# Point mutations in a minibinder against an NTF2-related export protein

The binder covers the face of a β-sheet on an NTF2-related export protein from Flustrina, along with a neighboring helix and nearby loops. This surface mixes hydrophobic side chains with polar and charged ones. The binder is a 63-residue miniprotein built from strands and loops.

Target sequence: MTALLLSEKENFKFSEASEAATQFSKIFYERYDGRRQDLEKLYMLDATLIWNGNSVSGAANICKYLAELPPSGNTKVECIDCQPLPDDLTEGRTSMVVNVMGVIRYATRKPQSVPFTETFIMTTQSSNAGSIVWKIAKDCFRLIE

Starting binder sequence: MRIELRPEYARTGRTSEERVRIFINGTLLELVARRDGRRLEVRFFAADGTELPLPRVFRVRRR

Co-folded model of the target and the binder:
Amino acid sequence: MTALLLSEKENFKFSEASEAATQFSKIFYERYDGRRQDLEKLYMLDATLIWNGNSVSGAANICKYLAELPPSGNTKVECIDCQPLPDDLTEGRTSMVVNVMGVIRYATRKPQSVPFTETFIMTTQSSNAGSIVWKIAKDCFRLIE
Amino acid sequence: MRIELRPEYARTGRTSEERVRIFINGTLLELVARRDGRRLEVRFFAADGTELPLPRVFRVRRR
């Protein structure tokens, strides 16, 4: 089975994913701007990041890599797009593609606001409390200029 | 589930268009994201270039 038109159940899944993508993006960039050490928990253990063409594997390595980048602040998320992935592509795992575009400001000697785009491939895990937790499986970040 | 991303970086900033090839379990899903003013359009294509009939994309704007 390939990608198909959505049923009513898939429409409900889309609505849940849209809210999750919005909340996740808020948390992600708040941590990126002020608490980069707290980003590790947002990534799957075996997640990968491609940051401006630099590949990093593993949640711990990703968090270390991001912590070594220049400090940032006041990240503006201007656009978010969320697309749930069809179950037959993901072997039934709840997953979504999240695209973010916005502006990020690095705290350098000459502070600059830089447009960026980021693509998250996200999937869910069950927590010990029985709730659903979204985490990043794959992350691609790019500064636009 | 086996996922690979292969971003395409050749045209940074030209049209605010980003292309990412996503391989999910060996199946190619090409993502094309384009910002048009206050809109973000994201379209998905199969390996043969056929646009996939996915639902309309929800967009969130921040002030």
């Amino acid at each position: 089975m390939t990608a198909l038109l959505l049923s009513e159940k898939e429409n409900f899944k889309f609505s849940e994913a849209s809210e999750a993508a919005t909340q996740f993006s808020k948390i992600f960039y708040e941590r990126y701007d002020g608490r980069r050490q707290d980003l590790e928990k947002l990534y799957m253990l075996d997640a990968t990041l491609i940051w401006n063409g630099n590949s990093v594997s593993g949640a711990a390595n990703i968090c270390k890599y991001l912590a070594e980048l220049p400090p940032s602040g006041n990240t503006k998320v201007e656009c978010i797009d969320c697309q749930p992935l069809p179950d037959d592509l993901t072997e039934g795992r709840t997953s979504m593609v999240v695209n973010v575009m916005g502006v990020i400001r690095y705290a350098t000697r000459k502070p600059q606001s830089v447009p960026f785009t980021e693509t998250f491939i996200m999937t869910t895990q069950s927590s010990n409390a029985g709730s659903i937790v979204w985490k990043i499986a794959k992350d691609c970040f790019r500064l636009i200029e | 589930m086996r996922i690979e991303l292969r971003p395409e970086y050749a045209r940074t900033g030209r049209t605010s268009e980003e292309r990412v090839r996503i391989f999910i379990n060996g199946t190619l899903l090409e993502l094309v994201a384009r910002r048009d003013g206050r809109r973000l359009e994201v379209r998905f294509f199969a390996a043969d270039g056929t646009e996939l009939p996915l639902p309309r994309v929800f967009r969130v704007r921040r002030r």

All structures here are computed, so every effect on binding is a prediction rather than a measurement. Each trial makes one mutation in the binder and compares the result with the reference, the best design up to that point.

Trial 1. Leucine 31, in the binder's third strand, packs against target Asn99 and is mutated to tyrosine. The mutation is predicted to stabilize the complex greatly, and it is carried forward. Tyr31 keeps the packing and adds a hydrogen bond to Asn99. The binder also shifts, and its Tyr9 and Arg11 form hydrogen bonds to the backbone of target Glu145, so the gain may reflect the new placement as much as the tyrosine itself.

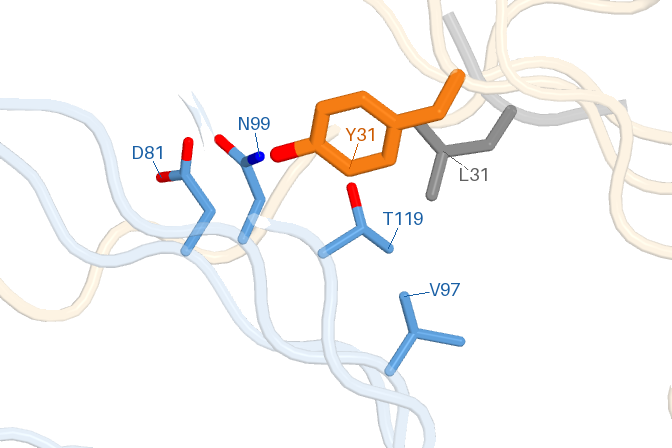
Leucine 31 to tyrosine near target Asp81, Val97, Asn99 and Thr119, with the old side chain in gray, the new one in orange and target residues in blue. Here and below, any dashes link polar atoms that lie close in one sampled model; the text follows the consensus of the predictions, so the two can differ.

Trial 2. Proline 53, in a binder loop that only grazes target Gln83, becomes leucine. Modeled binding is weaker than that of the reference, and the mutation is dropped. Leu53 comes no closer to engaging Gln83, while binder Pro55 loses its contact with that residue. The loop may be disturbed with nothing gained in return.

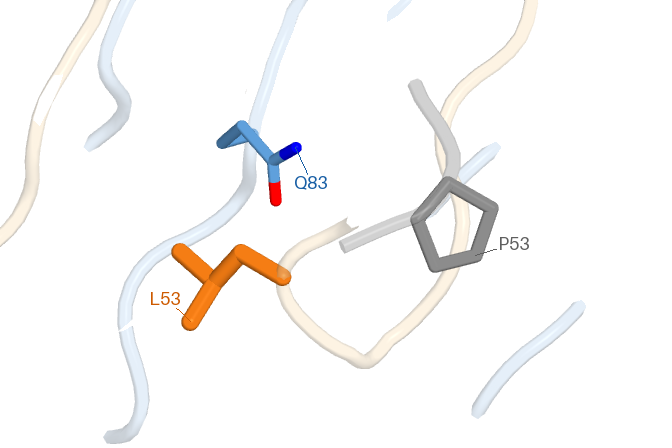
Proline 53 to leucine beside target Gln83, with the old binder overlaid on the new pose.

Trial 3. Glutamate 18, in the second strand, packs against target Arg142 and forms a salt bridge with it. It is changed to leucine. Predicted binding strength seems level with the reference, which stays in place. Leu18 preserves the packing without the charge, suggesting that the salt bridge contributes little net energy.

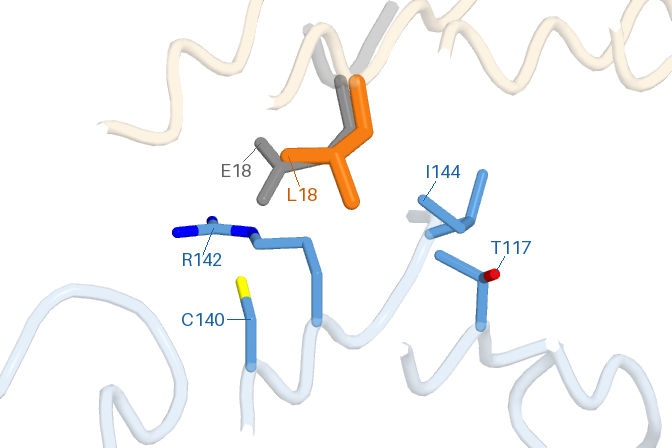
Glutamate 18 to leucine near target Thr117, Cys140, Arg142 and Ile144.

Trial 4. Proline 53, at the fringe of target Gln83, is next mutated to phenylalanine. The variant is predicted to be on par with the reference and is not kept. The ring packs against Gln83, and the binder moves. Its Glu18 trades target Arg142 for a hydrogen bond to Thr119, and its Tyr9 lets go of target Glu145. These gains and losses plausibly cancel.

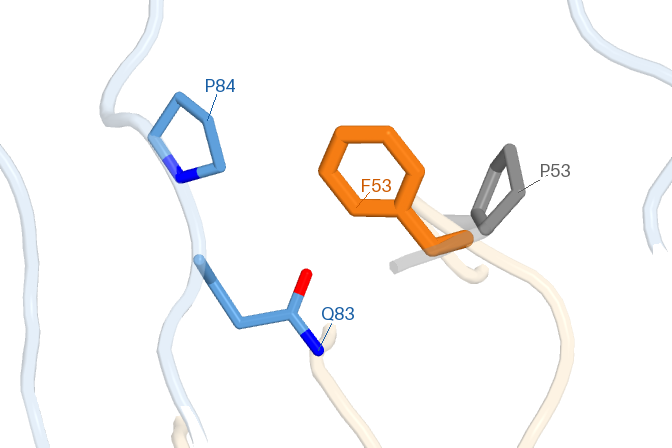
Proline 53 to phenylalanine near target Gln83 and Pro84, with the old binder overlaid on the new pose.

Trial 5. Threonine 27, in the third strand, rests on target Leu89 and is replaced by valine. Computed binding holds, and the reference stands. Valine has nearly the same shape and makes the same contact, so the hydroxyl appears unnecessary against this hydrophobic partner.

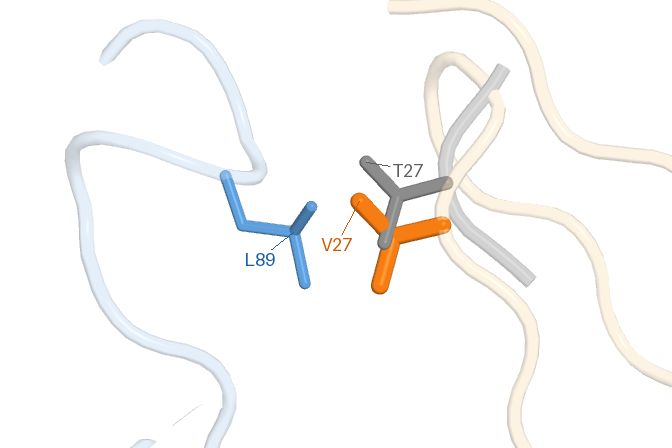
Threonine 27 to valine beside target Leu89.

Trial 6. Valine 42, in the fourth strand, packs against target Met101 and is shortened to alanine. Predicted binding is essentially unaffected, and valine is retained. Ala42 loses Met101 and only brushes target Asp81, which suggests that the original contact bears little load.

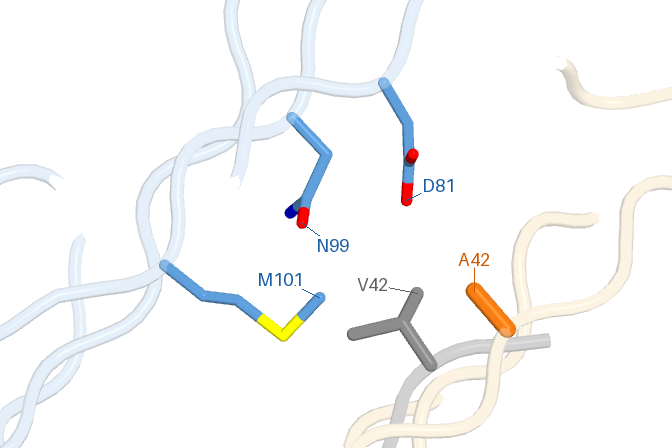
Valine 42 to alanine near target Asp81, Asn99 and Met101.

Trial 7. Arginine 56, a loop residue, lies against target Cys79 and forms a salt bridge with Asp81. It is mutated to methionine. This destabilizes the modeled complex and is not carried forward. The binder shifts, and Met56 instead packs on target Phe14 and makes a backbone hydrogen bond to Gln83. The salt bridge between binder Glu18 and target Arg142 also breaks. The arginine's pairing with Asp81 may help hold the binder in position.

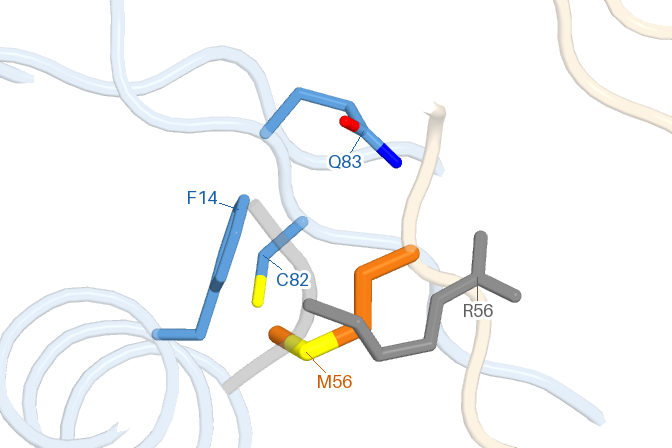
Arginine 56 to methionine near target Phe14, Cys82 and Gln83, with the old binder overlaid on the new pose.

Trial 8. Arginine 11, in the first strand, packs against target Glu145 and hydrogen-bonds to its backbone. It becomes tryptophan. Predicted binding is far weaker than that of the reference, which is unchanged. The variant has no reliable modeled placement, so its contacts cannot be read. A bulky, rigid indole may be hard to accommodate at the target's acidic chain end.

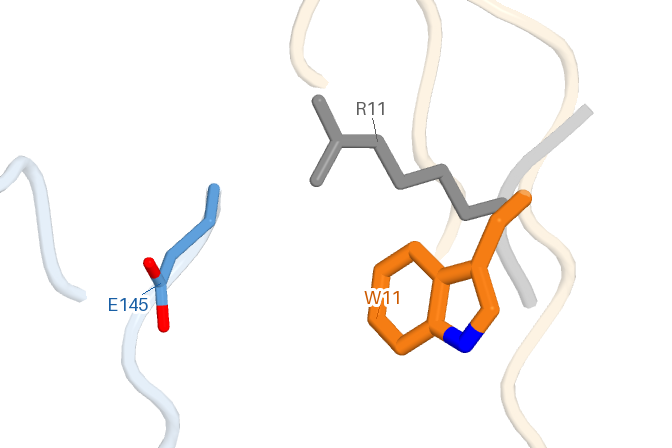
Arginine 11 to tryptophan near target Glu145, with the variant overlaid on the earlier pose.

Trial 9. Valine 60, near the binder's C-terminus, shares a backbone hydrogen bond with target Glu78 and is changed to arginine. Predicted binding strength is higher, and the variant becomes the reference. Arg60 keeps the backbone bond and packs along target Lys76 and Glu78. Elsewhere, binder Pro53 gains a backbone hydrogen bond to target Gln83, and binder Tyr31 gains a bond to target Thr117. The longer side chain's added contact, perhaps helped by the acidic Glu78, seems to outweigh the nearby like charge of Lys76.

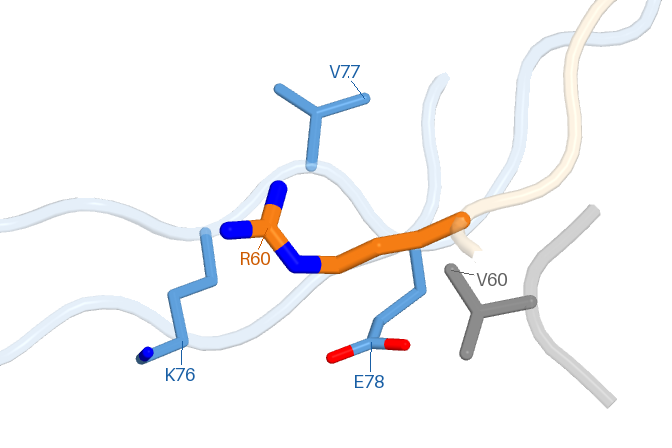
Valine 60 to arginine beside target Lys76, Val77 and Glu78.

Trial 10. Arginine 56 to methionine is tested again, now with Arg60 present. Here Arg56 packs against target Cys79 and Asp81, holding the latter by both a salt bridge and a backbone hydrogen bond. The variant is predicted to be a much poorer binder and is set aside. It adopts no dependable position on the target. Losses in both backgrounds support the inference that the charge pair with Asp81 is an anchor.

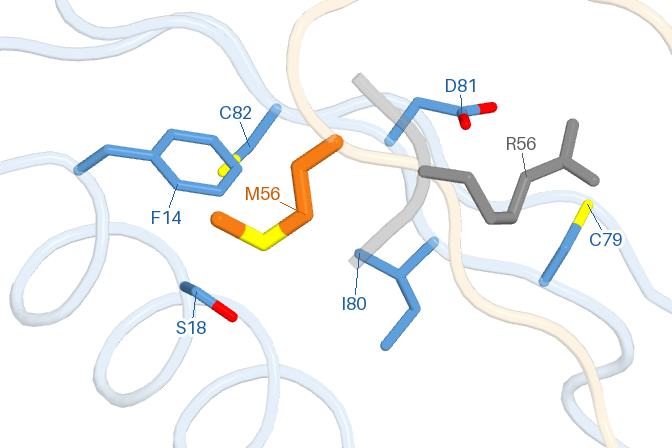
Arginine 56 to methionine near target Phe14, Cys79, Asp81 and Cys82, with the variant overlaid on the earlier pose.

Trial 11. Tyrosine 31 now hydrogen-bonds to target Asn99 and Thr117 and packs against Asn99 and Thr119. It is returned to leucine. Computed binding improves greatly, and this variant becomes the reference. Leu31 touches only Asn99, while binder Leu40 gains packing on target Glu78 and Cys79. The contacts do not explain why opposite mutations both give large gains. The preference may depend on position 60 or on how the binder is already seated.

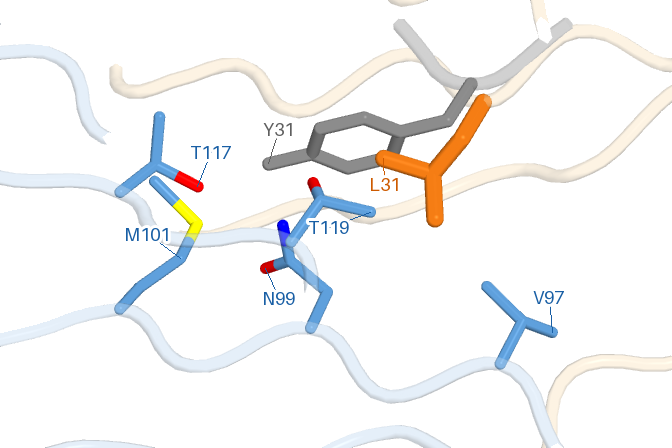
Tyrosine 31 to leucine near target Asn99, Met101, Thr117 and Thr119.

Trial 12. Arginine 11, which in this reference only packs against target Glu145, is mutated to valine. Modeled binding is unaffected, and arginine stays. Val11 scarcely reaches Glu145, so that contact appears dispensable. The earlier loss with tryptophan may therefore reflect bulk, although the backgrounds differ.

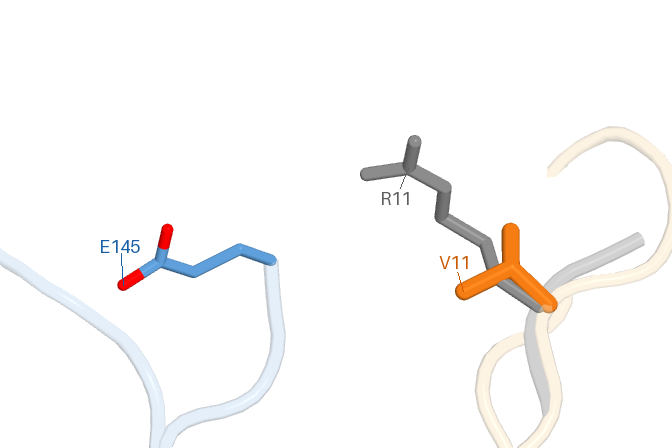
Arginine 11 to valine near target Glu145.

Trial 13. Glutamate 18, packed against target Thr117 and Arg142 and salt-bridged to the latter, becomes arginine. The charge reversal leaves the predicted stability of the complex unchanged and is not adopted. Arg18 keeps both packing contacts and hydrogen-bonds to target Thr119. Together with the leucine result, this suggests that charge matters little here.

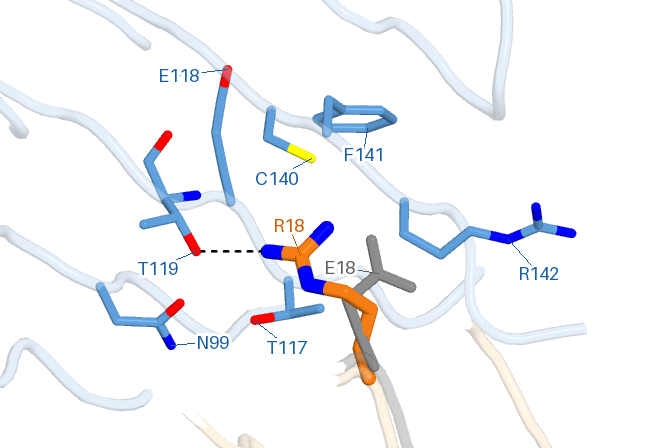
Glutamate 18 to arginine near target Thr117, Thr119 and Arg142.

Trial 14. Leucine 54, in a loop lying over target Asp81, Cys82 and Gln83, is changed to phenylalanine. Expected binding is on par with the reference, which is retained. Phe54 keeps those contacts and also reaches target Val97 and Asn99, but binder Phe44 loses Val97. One ring may simply take over surface from the other.

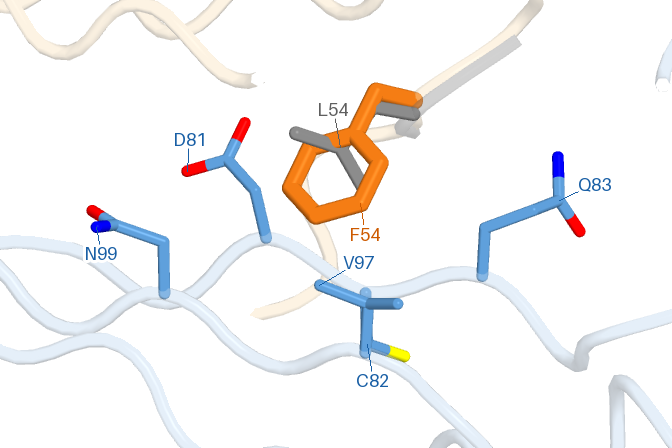
Leucine 54 to phenylalanine near target Asp81, Cys82, Gln83, Val97 and Asn99.

Trial 15. Proline 55 packs against target Phe14 and shares a backbone hydrogen bond with Cys82. It is mutated to alanine. Predicted binding strength seems level with the reference, so proline remains. Ala55 gives up Phe14 but preserves the backbone bond, which is probably the more useful interaction.

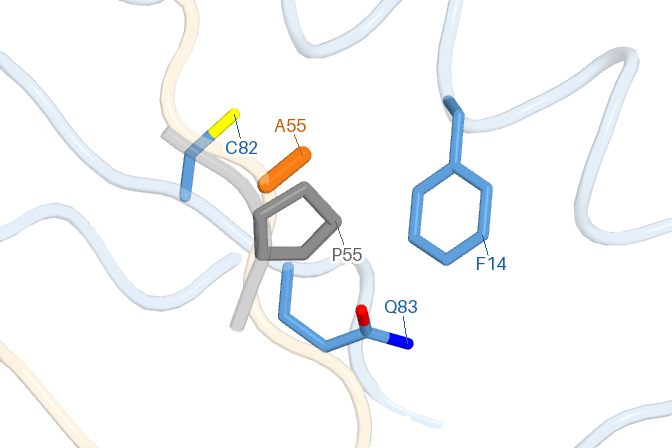
Proline 55 to alanine near target Phe14, Cys82 and Gln83.

Trial 16. Arginine 35, in the third strand, forms a salt bridge with target Glu78 and packs against Pro115 and Ile144. It is replaced by lysine. The variant is predicted to bind about as well as the reference and is not kept. Lys35 retains the packing but loses the salt bridge, which thus seems to add little.

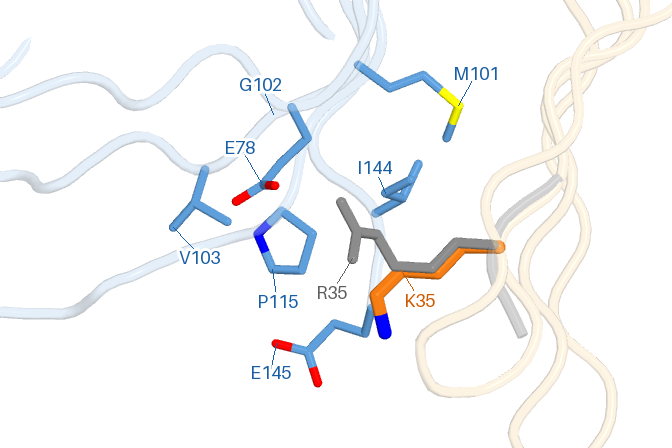
Arginine 35 to lysine near target Glu78, Pro115 and Ile144.

The best design overall is the one from trial 11. Because position 31 returns to leucine, it differs from the start only by valine 60 to arginine, yet it has a confidently modeled interface and is predicted to bind far better.

Final binder sequence: MRIELRPEYARTGRTSEERVRIFINGTLLELVARRDGRRLEVRFFAADGTELPLPRVFRRRRR

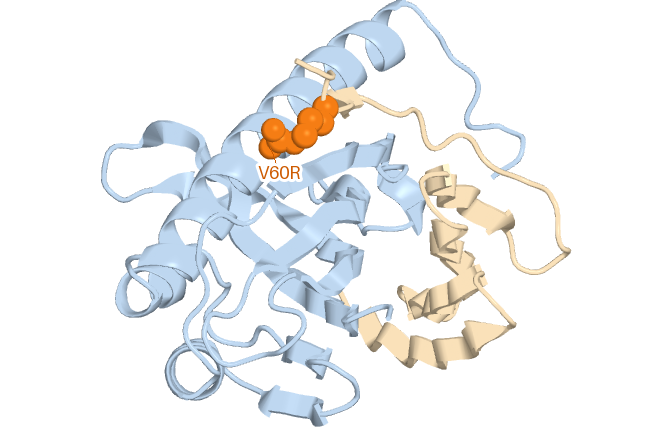
The final complex, with the target in pale blue, the binder in pale orange and the side chain that differs from the start as orange spheres.

The predictions favor a binder that pairs its backbone with the target strand running from Lys76 to Gln83. Binder Pro53 bonds to target Gln83, Pro55 to Cys82, Val57 and Phe58 to Ile80, and Arg60 to Glu78. In the starting design, position 60 pairs with Ile80 instead, so the alignment of the two chains differs. Along this stretch, the favored side chains are arginine at position 56, facing target Asp81, and arginine at position 60, lying over target Lys76 and Glu78.

Hydrophobic packing supplies much of the remaining interface. Binder Ile3 and Ile22 cover target Ile121, Ile24 covers Leu89, Leu40 meets Met101 and Phe44 meets Val97, although none of these is tested by mutation. Position 31, over target Asn99, favors leucine when Arg60 is present and tyrosine when Val60 is. Positions 18, 27, 35, 42, 54 and 55 tolerate the substitutions tried, without predicted gain.

The predictions argue against methionine in place of Arg56, tryptophan at position 11 and leucine at position 53. They also suggest that an extra contact or salt bridge need not improve binding, and that a mutation favored in one background is worth retesting in the next.